Designing an antibody against ribosomal protein uS9

A lysine on one strand of the target, small ribosomal subunit protein uS9, meets both chains of the starting antibody Fv: aromatic rings and a glutamate lie against it, while an aspartate pairs with its charge. All structures and binding effects described here are computed predictions, not measurements.

Target sequence: MSTEVIKITKDAIYATGKRKDAVARVWMLKGTGKIFVNGKVFSQYFKRSVHQLAIEKPLTITKSKDIYDIVATVKGGGMSGQAGAVTHGISKALVVTSPDTRKIVKKNKMLTRDSRTVERKKPGQRKARRKFQFSKR

Starting antibody: VH: QVQLVQSGAEVKKPGASVKVSCKAFGYTFTNSFIHWVRQAPGQGLEWVGWIYPGSGSTRYAQKFQGRVTMTRDTSISTAYMELSRLRSDDTAVYYCARDDLDEETGLYSWGQGTMVTVSS VL: DIQMTQSPSSVSASVGDRVTIACQASQYIYNFLNWYQQRPGKAPQLLIYAASNLYSGVPSRFSGSGSGTDFTLTINSLQPEDFATYYCQQDVSEVDTFGGGTKLEIK

Predicted structure:
């Protein structure tokens, strides 16, 4: 499927997300709701609907699905961990856009990396709040 | 100031193994990928793989699968690349380089390189 | 894997010249394309990231452009220190790849 040209500008909100062994880099910019991962449309990279829905969830709960384009790269872990890392990165990027968005994201537990009992593995800490300073227009 | 300092030159015989170290300074070691890139004399850059020190996760170029192992010791902020069953065409300078997660900087910091010579 | 093709493989030029180096990806890589300069006997150094952004301290005579599959590095008004080998590199996928390099030689 053809991939549209998206120019990542310095105004893009940058965030990292982590899940298990996976690390995602997320660039979020004003757009029309396109999501790309590792050079592909996100649904072509993550073929399972459970992963697709997880990635869209932070955008859905903030009513932002059609406002932003997202370009992500993700490394490490398996597909489930990578989907979680991308989701976490998107959630952190959304927090930067406004305090009200932060409250919605936190209320829906999108900033916490783990509500499971996987005790043998804890990913390193993330520093989502140290992302690029978002310039006011 | 970010700095990557590599171990010294090695001379090895075919069939042996080599382990190159890369000690990191000036940043949080577990928050960046470390890439290994090699360059045979007179040739271009060849990506070997990366390690994420935070988890120990790795990826290797297909050419090196089964012969390369990348590890790290987070207590001393040091990454390692071990290449086994050495051949004469493994003679190269081996670089470590940092992939900074806080910026879109590509491979910003490079080690000084470690010459590995494989000769009979 | 994504193949990165640089052209030309070498170019001869004089101080003050304008030089353009091309890099082509075998698939769409957005702007996830970096340029490196390597002087003889030295480690590579980052020159341009994300296709068009000059890394800190890089002189403004260097510029990058392109998106998708076709990228260029341009050096305006060559200086003696610019004679080096230049590499492009994609970082869109988990497996990085470099171009074959372009050696810029003094004429």
């Amino acid at each position: 499927m053809s991939t549209e040209v998206i120019k990542i500008t310095k105004d893009a909100i940058y965030a990292t997300g982590k899940r298990k062994d996976a690390v995602a880099r997320v660039w979020m910019l004003k757009g029309t709701g396109k999501i790309f991962v590792n050079g592909k449309v996100f649904s072509q990279y993550f073929k399972r609907s459970v992963h697709q829905l997880a990635i869209e969830k932070p955008l859905t709960i903030t009513k932002s699905k059609d406002i932003y384009d997202i370009v992500a790269t993700v490394k490490g872990g398996g597909m489930s961990g990578q989907a979680g890392a991308v989701t976490h990165g998107i959630s952190k990027a959304l927090v930067v856009t406004s305090p009200d968005t932060r409250k919605i994201v936190k209320k829906n537990k999108m900033l916490t990396r783990d509500s499971r009992t996987v005790e043998r593995k804890k990913p390193g800490q993330r520093k989502a709040r140290r992302k690029f300073q978002f310039s006011k227009r | 100031q970010v700095q990557l300092v590599q171990s010294g030159a090695e001379v090895k015989k075919p069939g042996a193994s080599v382990k190159v170290s890369c000690k990191a300074f000036g940043y949080t070691f577990t928050n960046s990928f470390i890439h290994w890139v090699r360059q045979a004399p007179g040739q271009g850059l060849e990506w070997v793989g990366w390690i994420y020190p935070g988890s120990g996760s790795t990826r290797y170029a297909q050419k090196f699968q089964g012969r390369v192992t990348m590890t790290r010791d987070t207590s001393i902020s040091t990454a390692y690349m071990e290449l086994s069953r050495l051949r004469s065409d493994d003679t190269a300078v081996y670089y470590c380089a940092r992939d900074d997660l806080d910026e879109e900087t590509g491979l910003y910091s490079w080690g000084q390189g470690t010459m590995v010579t494989v000769s009979s | 894997d994504i193949q990165m093709t640089q052209s030309p493989s070498s170019v001869s030029a004089s101080v003050g010249d304008r030089v353009t180096i091309a890099c082509q990806a075998s698939q769409y890589i957005y702007n996830f394309l970096n340029w490196y300069q390597q002087r003889p006997g030295k480690a590579p150094q980052l020159l341009i990231y994300a296709a068009s952004n000059l890394y800190s301290g890089v002189p403004s005579r260097f510029s990058g452009s392109g998106s998708g599959t076709d990228f260029t590095l341009t050096i305006n008004s060559l200086q003696p220190e610019d004679f080096a080998t230049y590499y492009c590199q994609q970082d869109v996928s988990e497996v990085d790849t470099f171009g074959g390099g372009t050696k810029l030689e003094i004429k």

Antibody residues are labelled HC (heavy chain) or LC (light chain), and unlabelled residues, such as that lysine, Lys75, belong to the target. Numbering is sequential along each chain. Each variant is built from the running best, initially the starting antibody.

1. Problem: Would the HC glutamate 103 to proline variant be predicted to bind less well than the running best? Solution: No, far better. The glutamate, in the third HC binding loop, only grazes Tyr14, whereas proline rests against it. The antibody shifts, giving up a backbone hydrogen bond from HC Asp100 to Arg25 and the contact of LC Tyr28 with Thr3. Proline may both offer Tyr14 a nonpolar surface and restrain the loop. This variant becomes the running best.

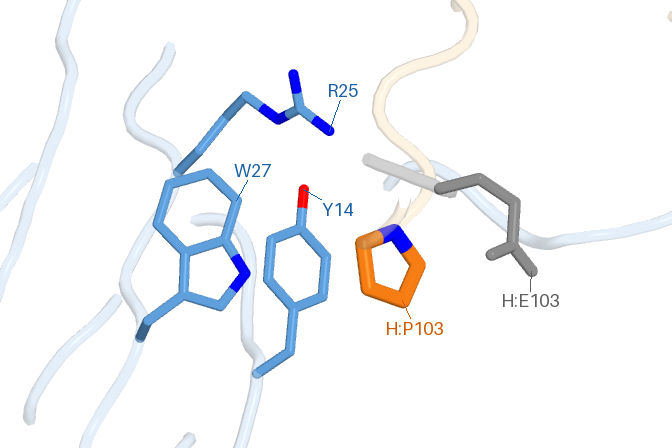
HC glutamate 103 to proline, with the old side chain gray, the new one orange, and target Tyr14, Arg25 and Trp27 blue. Each close-up shows one of several predicted models, with close polar atoms joined by dashes; a bond that most other predictions lack is treated as absent in the text.

2. Problem: Does HC aspartate 100 to glutamate improve predicted binding? Solution: No, it makes it worse. The aspartate has no stable contact, while the glutamate's backbone hydrogen-bonds to Arg25. However, the antibody moves and HC Arg59 loses its bond to the Gly77 backbone, so the added length may disturb the wider fit.

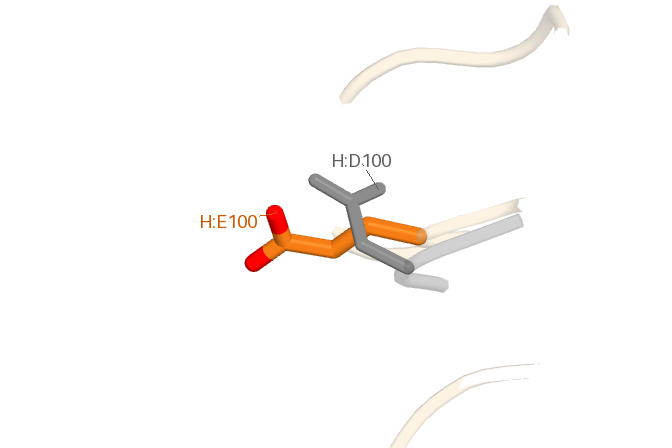
HC aspartate 100 to glutamate, with the earlier antibody overlaid on the new pose.

3. Problem: Would HC phenylalanine 33 to tyrosine with LC glutamate 94 to aspartate be a gain or a loss for modelled binding? Solution: A large loss. HC Phe33 lies against Val23 and Lys75, while LC Glu94 contacts Lys75 and hydrogen-bonds to Gln82 and the Gly76 backbone. The variant cannot be placed reliably, so its contacts are unknown. An added hydroxyl might crowd the site, or a shorter acid might fall short of its partners.

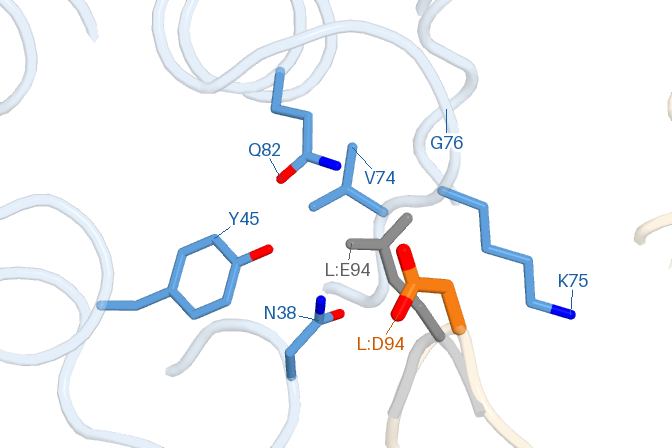
LC glutamate 94 to aspartate, overlaid on the earlier pose near Lys75, Gly76 and Gln82.

4. Problem: Good or bad for predicted binding: HC asparagine 31 to tyrosine with HC serine 55 to threonine? Solution: Very bad. HC position 31 trades a faint contact with Lys18 for packing against Phe134, and HC position 55 leaves Asp21 to hydrogen-bond with Tyr45. The antibody is displaced, and HC Asp99 loses its salt bridge to Arg25. The new contacts probably reflect a poorer placement, though neither mutation can be blamed alone.

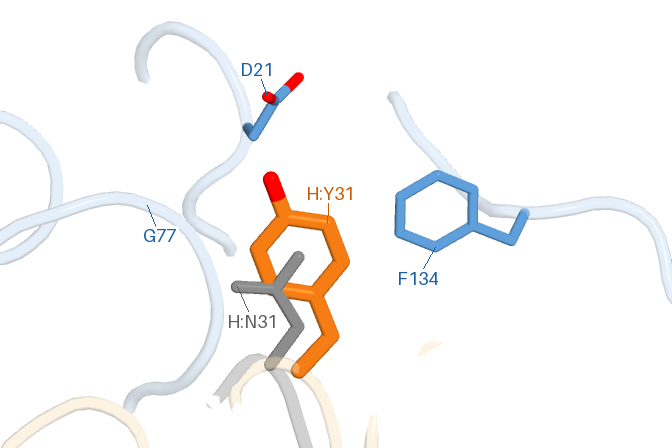
HC asparagine 31 to tyrosine, with Asp21, Gly77 and Phe134.

5. Problem: Would one anticipate weaker binding from HC aspartate 102 to threonine? Solution: No, better binding is predicted. Both residues bond to Arg25 through their backbone, and HC Asp99 loses its salt bridge to Lys75, so the contacts do not explain the gain. Branched threonine may steady the loop. The mutation joins the running best.

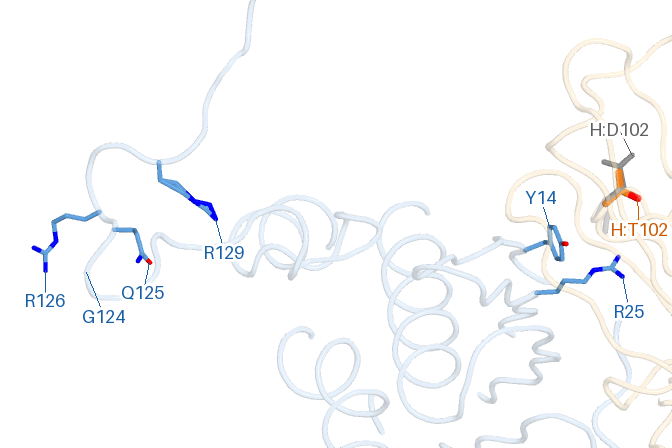
HC aspartate 102 to threonine, with Tyr14, Arg25, Arg126 and Arg129.

6. Problem: Would HC tryptophan 50 to glutamine with LC valine 92 to asparagine be expected to bind less well than the running best? Solution: Yes, far less well. Glutamine hydrogen-bonds to Lys75 where tryptophan packed against it. The valine's fit against Asn38 gives way to glancing contacts with Asn38, Gly39 and Thr73. HC Ser57 gains a bond to Gly77, but HC Glu104 loses one to Arg25. Together, these polar groups seem a poor exchange for nonpolar packing.

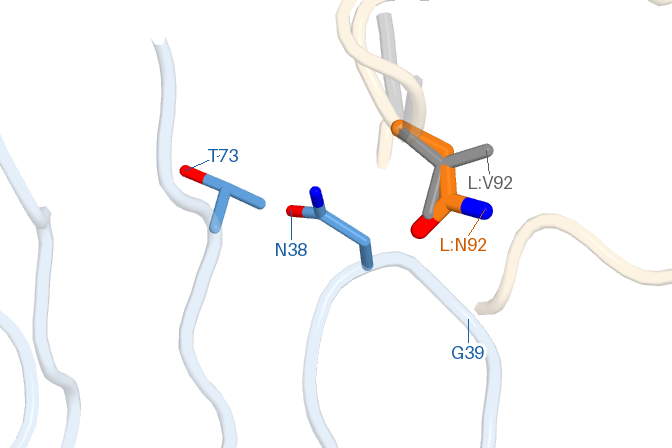
LC valine 92 to asparagine, with Asn38, Gly39 and Thr73.

7. Problem: Does HC glutamate 104 to proline improve computed binding? Solution: No, it worsens it. The glutamate's backbone bonds to Arg25, while proline makes no lasting contact. As the antibody shifts, backbone bonding to Arg25 passes from HC positions 102 and 104 to HC positions 100 and 101, and HC Thr105 leaves Trp27. Proline lacks an amide hydrogen and restricts backbone angles, and either could disrupt this stretch.

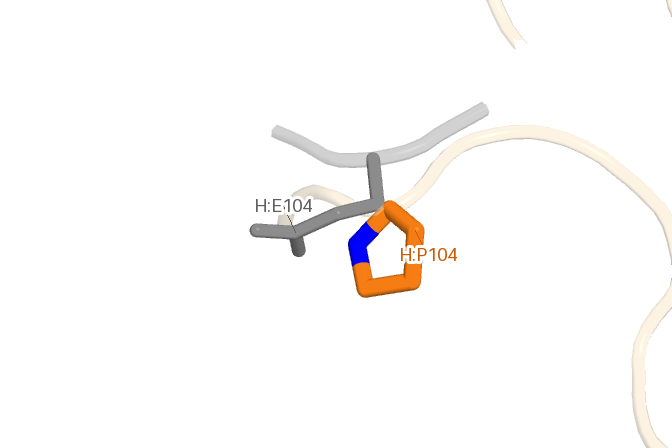
HC glutamate 104 to proline, with the earlier antibody overlaid on the new pose.

8. Problem: Would LC tyrosine 28 to asparagine be a gain or a loss for predicted binding? Solution: Neither one. Tyrosine only brushes Glu4, Val5 and Gly39, and asparagine still brushes the latter two. HC Asp99 regains its bridge to Lys75 without a net benefit. The ring appears to contribute little, and the running best is unchanged.

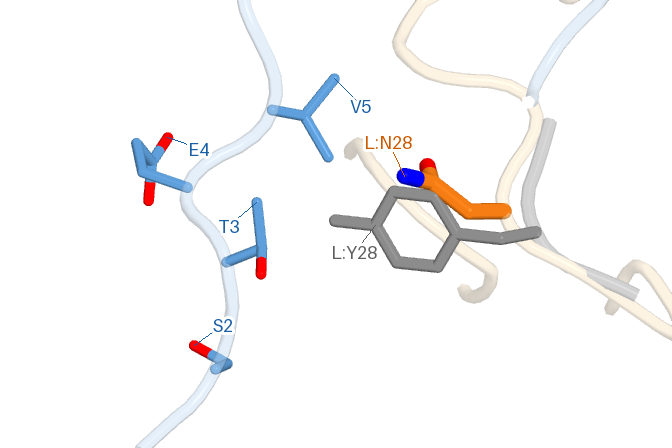
LC tyrosine 28 to asparagine, with Ser2, Thr3, Glu4 and Val5.

9. Problem: Good or bad for modelled binding: HC tryptophan 50 to tyrosine with HC aspartate 99 to asparagine? Solution: Bad. Tyrosine preserves the packing against Lys75 and adds a hydrogen bond to the Gly76 backbone. Neutral asparagine, however, reduces the Arg25 salt bridge to a light touch, and HC Leu101 also comes off Arg25. The missing charge is a plausible cause, but the pair does not isolate it.

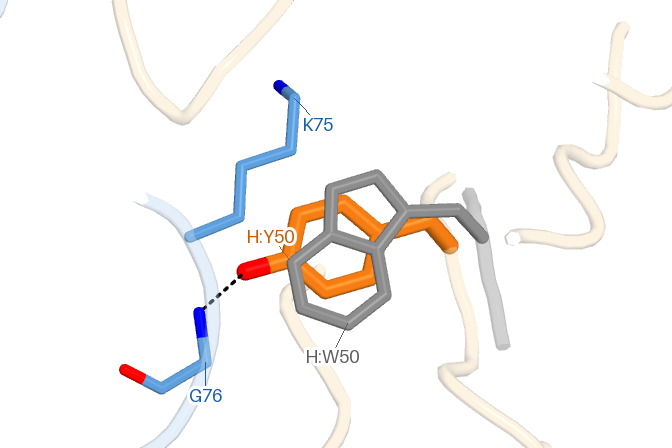
HC tryptophan 50 to tyrosine, with Lys75 and Gly76.

10. Problem: Would one anticipate weaker binding from LC asparagine 31 to aspartate with LC aspartate 96 to leucine? Solution: Yes, weaker binding is predicted. LC position 31 goes from skimming Ile6, Lys7 and Ile8 to hydrogen-bonding with the Ile8 backbone, while LC position 96 stays at the fringe of Lys75. Elsewhere, HC Ser55 leaves Asp21 and HC Arg59 releases Gly77. The local contacts do not account for the decline.

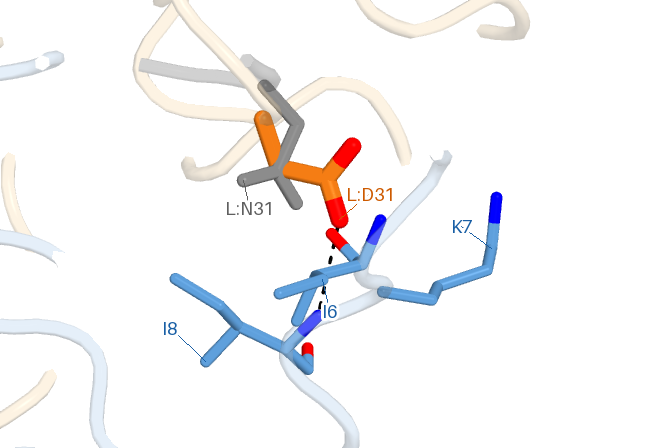
LC asparagine 31 to aspartate, with Ile6, Lys7 and Ile8.

11. Problem: Would the HC proline 103 to isoleucine variant be predicted to bind less well than the running best? Solution: Yes, far less well. Proline lies against Tyr14 and makes a backbone hydrogen bond to Trp27, whereas isoleucine's backbone bonds to Arg25. HC Leu101 loses its packing on Arg25, and HC Thr102 its bond to it. Since isoleucine is also nonpolar, proline's value probably lies in its shape and its hold on the backbone.

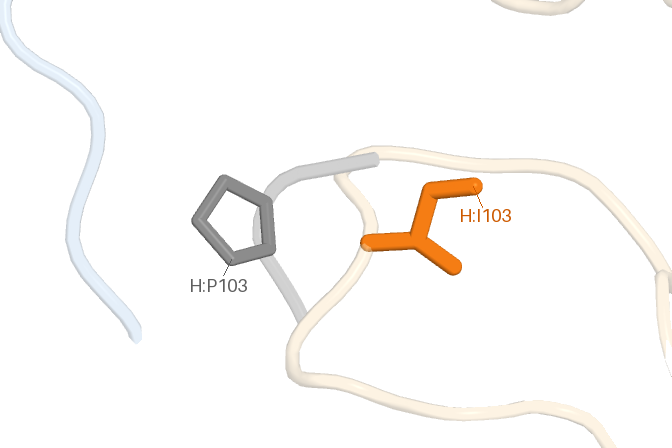
HC proline 103 to isoleucine, with the earlier antibody overlaid on the new pose.

12. Problem: Does LC tyrosine 30 to phenylalanine with LC serine 93 to asparagine improve predicted binding? Solution: Yes. Without its hydroxyl, the ring keeps Phe36 and Gly39 and also reaches Ile6 and Val71, a largely nonpolar patch. Where serine grazed Lys75, asparagine settles against Asn38, taking over from LC Val92. HC Asp99 recovers its Lys75 bridge, although HC Arg59 releases Gly77. Either mutation could drive the gain, and both enter the running best.

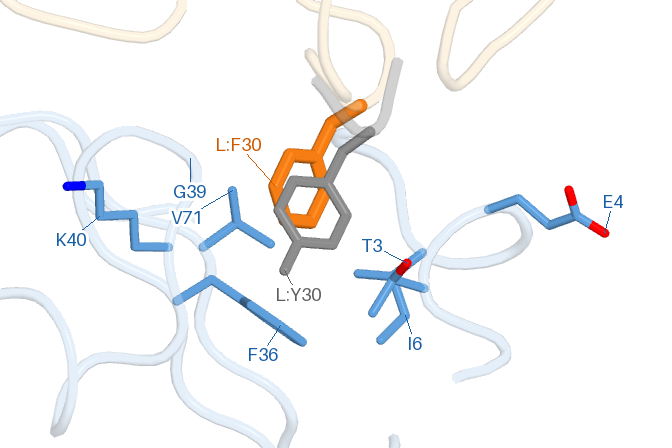
LC tyrosine 30 to phenylalanine, with Ile6, Phe36, Gly39 and Val71.

13. Problem: Would HC threonine 102 to serine with HC proline 103 to serine be a gain or a loss for computed binding? Solution: A loss. Threonine's backbone bonds to Tyr14 and Arg25, and proline's packing against Tyr14, dwindle to faint contacts. The antibody shifts, and HC Glu104 turns from Arg25 to Tyr14 and Trp27. Two serines may leave the loop too flexible.

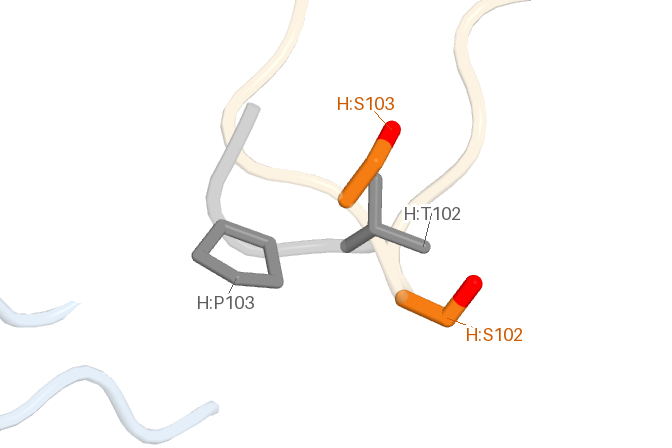
HC threonine 102 to serine and HC proline 103 to serine, with the earlier antibody overlaid on the new pose.

14. Problem: Good or bad for predicted binding: LC tyrosine 28 to serine? Solution: Neither good nor bad. The tyrosine now lies against Glu4 and hydrogen-bonds to the Thr3 and Glu4 backbones. Serine merely grazes Val5, while LC Ser67 picks up Lys7. Contacts so near the end of the target's chain may be worth little. The running best keeps its tyrosine.

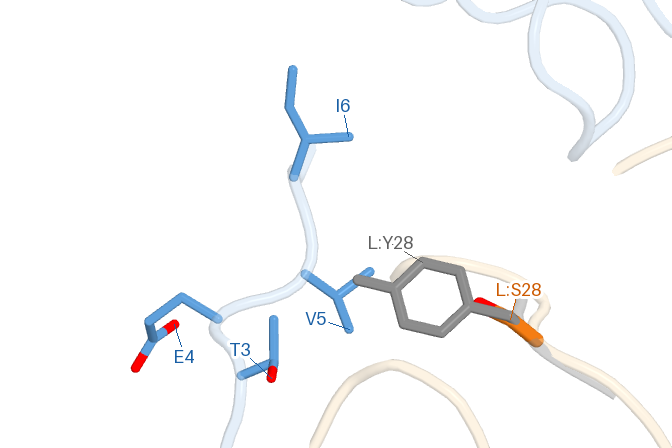
LC tyrosine 28 to serine, with Thr3, Glu4, Val5 and Ile6.

15. Problem: Would one anticipate weaker binding from HC proline 103 to aspartate? Solution: Yes, weaker binding is expected. Packing against Tyr14 becomes a marginal contact with Tyr14 and Arg25. The antibody moves, backbone bonding to Arg25 passes from HC Glu104 to HC Asp100, and LC Asn31 loses its Lys7 contact and its bond to Ile8. A negative charge near arginine apparently cannot replace proline's shape.

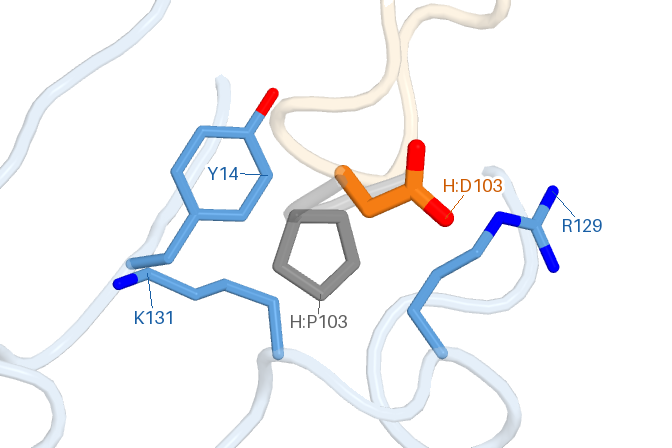
HC proline 103 to aspartate, with Tyr14, Arg129 and Lys131.

16. Problem: Does HC aspartate 99 to tryptophan improve modelled binding? Solution: No, it makes it worse. Tryptophan lies against Arg25 and Lys75 but cannot reproduce the aspartate's salt bridges to them. Hydrogen bonds from HC Tyr52 to Lys18 and from LC Asn31 to Ile8 also disappear. Between these positive side chains, charge seems more useful than bulk.

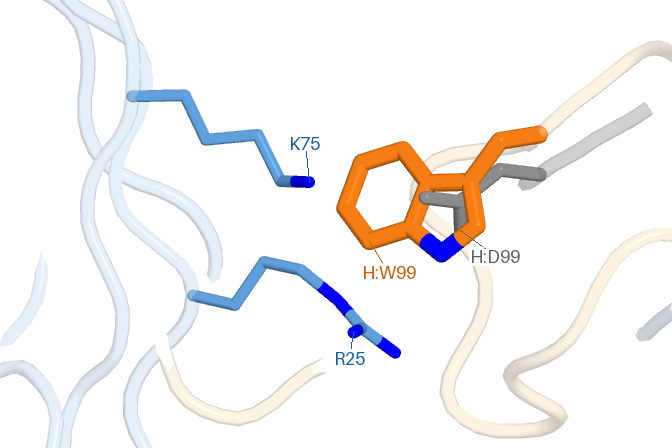
HC aspartate 99 to tryptophan, with Arg25 and Lys75.

The best design overall is variant 12, which carries HC aspartate 102 to threonine, HC glutamate 103 to proline, LC tyrosine 30 to phenylalanine and LC serine 93 to asparagine. It is predicted to bind far better than the start, and its interface is modelled with confidence.

Final antibody: VH: QVQLVQSGAEVKKPGASVKVSCKAFGYTFTNSFIHWVRQAPGQGLEWVGWIYPGSGSTRYAQKFQGRVTMTRDTSISTAYMELSRLRSDDTAVYYCARDDLTPETGLYSWGQGTMVTVSS VL: DIQMTQSPSSVSASVGDRVTIACQASQYIFNFLNWYQQRPGKAPQLLIYAASNLYSGVPSRFSGSGSGTDFTLTINSLQPEDFATYYCQQDVNEVDTFGGGTKLEIK

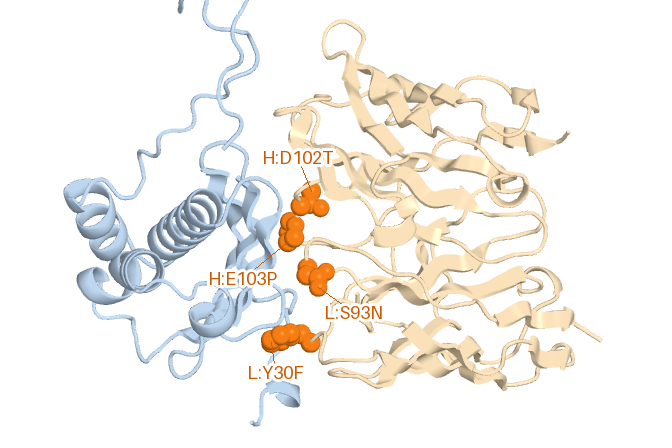
The final complex, with the target pale blue, the antibody pale orange and the side chains that differ from the start as orange spheres.

The predictions favor a third HC loop shaped to run along Tyr14, Arg25 and Trp27. That means proline at HC 103, threonine at HC 102, nonpolar HC Leu101 against Val23 and Arg25, and a backbone free to hydrogen-bond at HC 104. They also favor an acid at HC 99 to pair with Arg25 and Lys75. Around Lys75, they support keeping aromatic HC Phe33 and HC Trp50 and the long acid LC Glu94, although these are changed only in paired mutations. On the light chain, the favored design sets LC Phe30 and LC Phe32 against the nonpolar surface around Val71, with LC Asn93 against Asn38. LC position 28 tolerates smaller polar residues.

The predictions argue against replacing HC Pro103, placing proline at HC 104, lengthening HC Asp100 or removing the charge of HC Asp99. They also discourage pursuing a hydrogen bond for its own sake: every variant that regains the backbone bond from HC position 100 to Arg25 is predicted to bind less well, which suggests that this bond marks a poorer arrangement of the loop.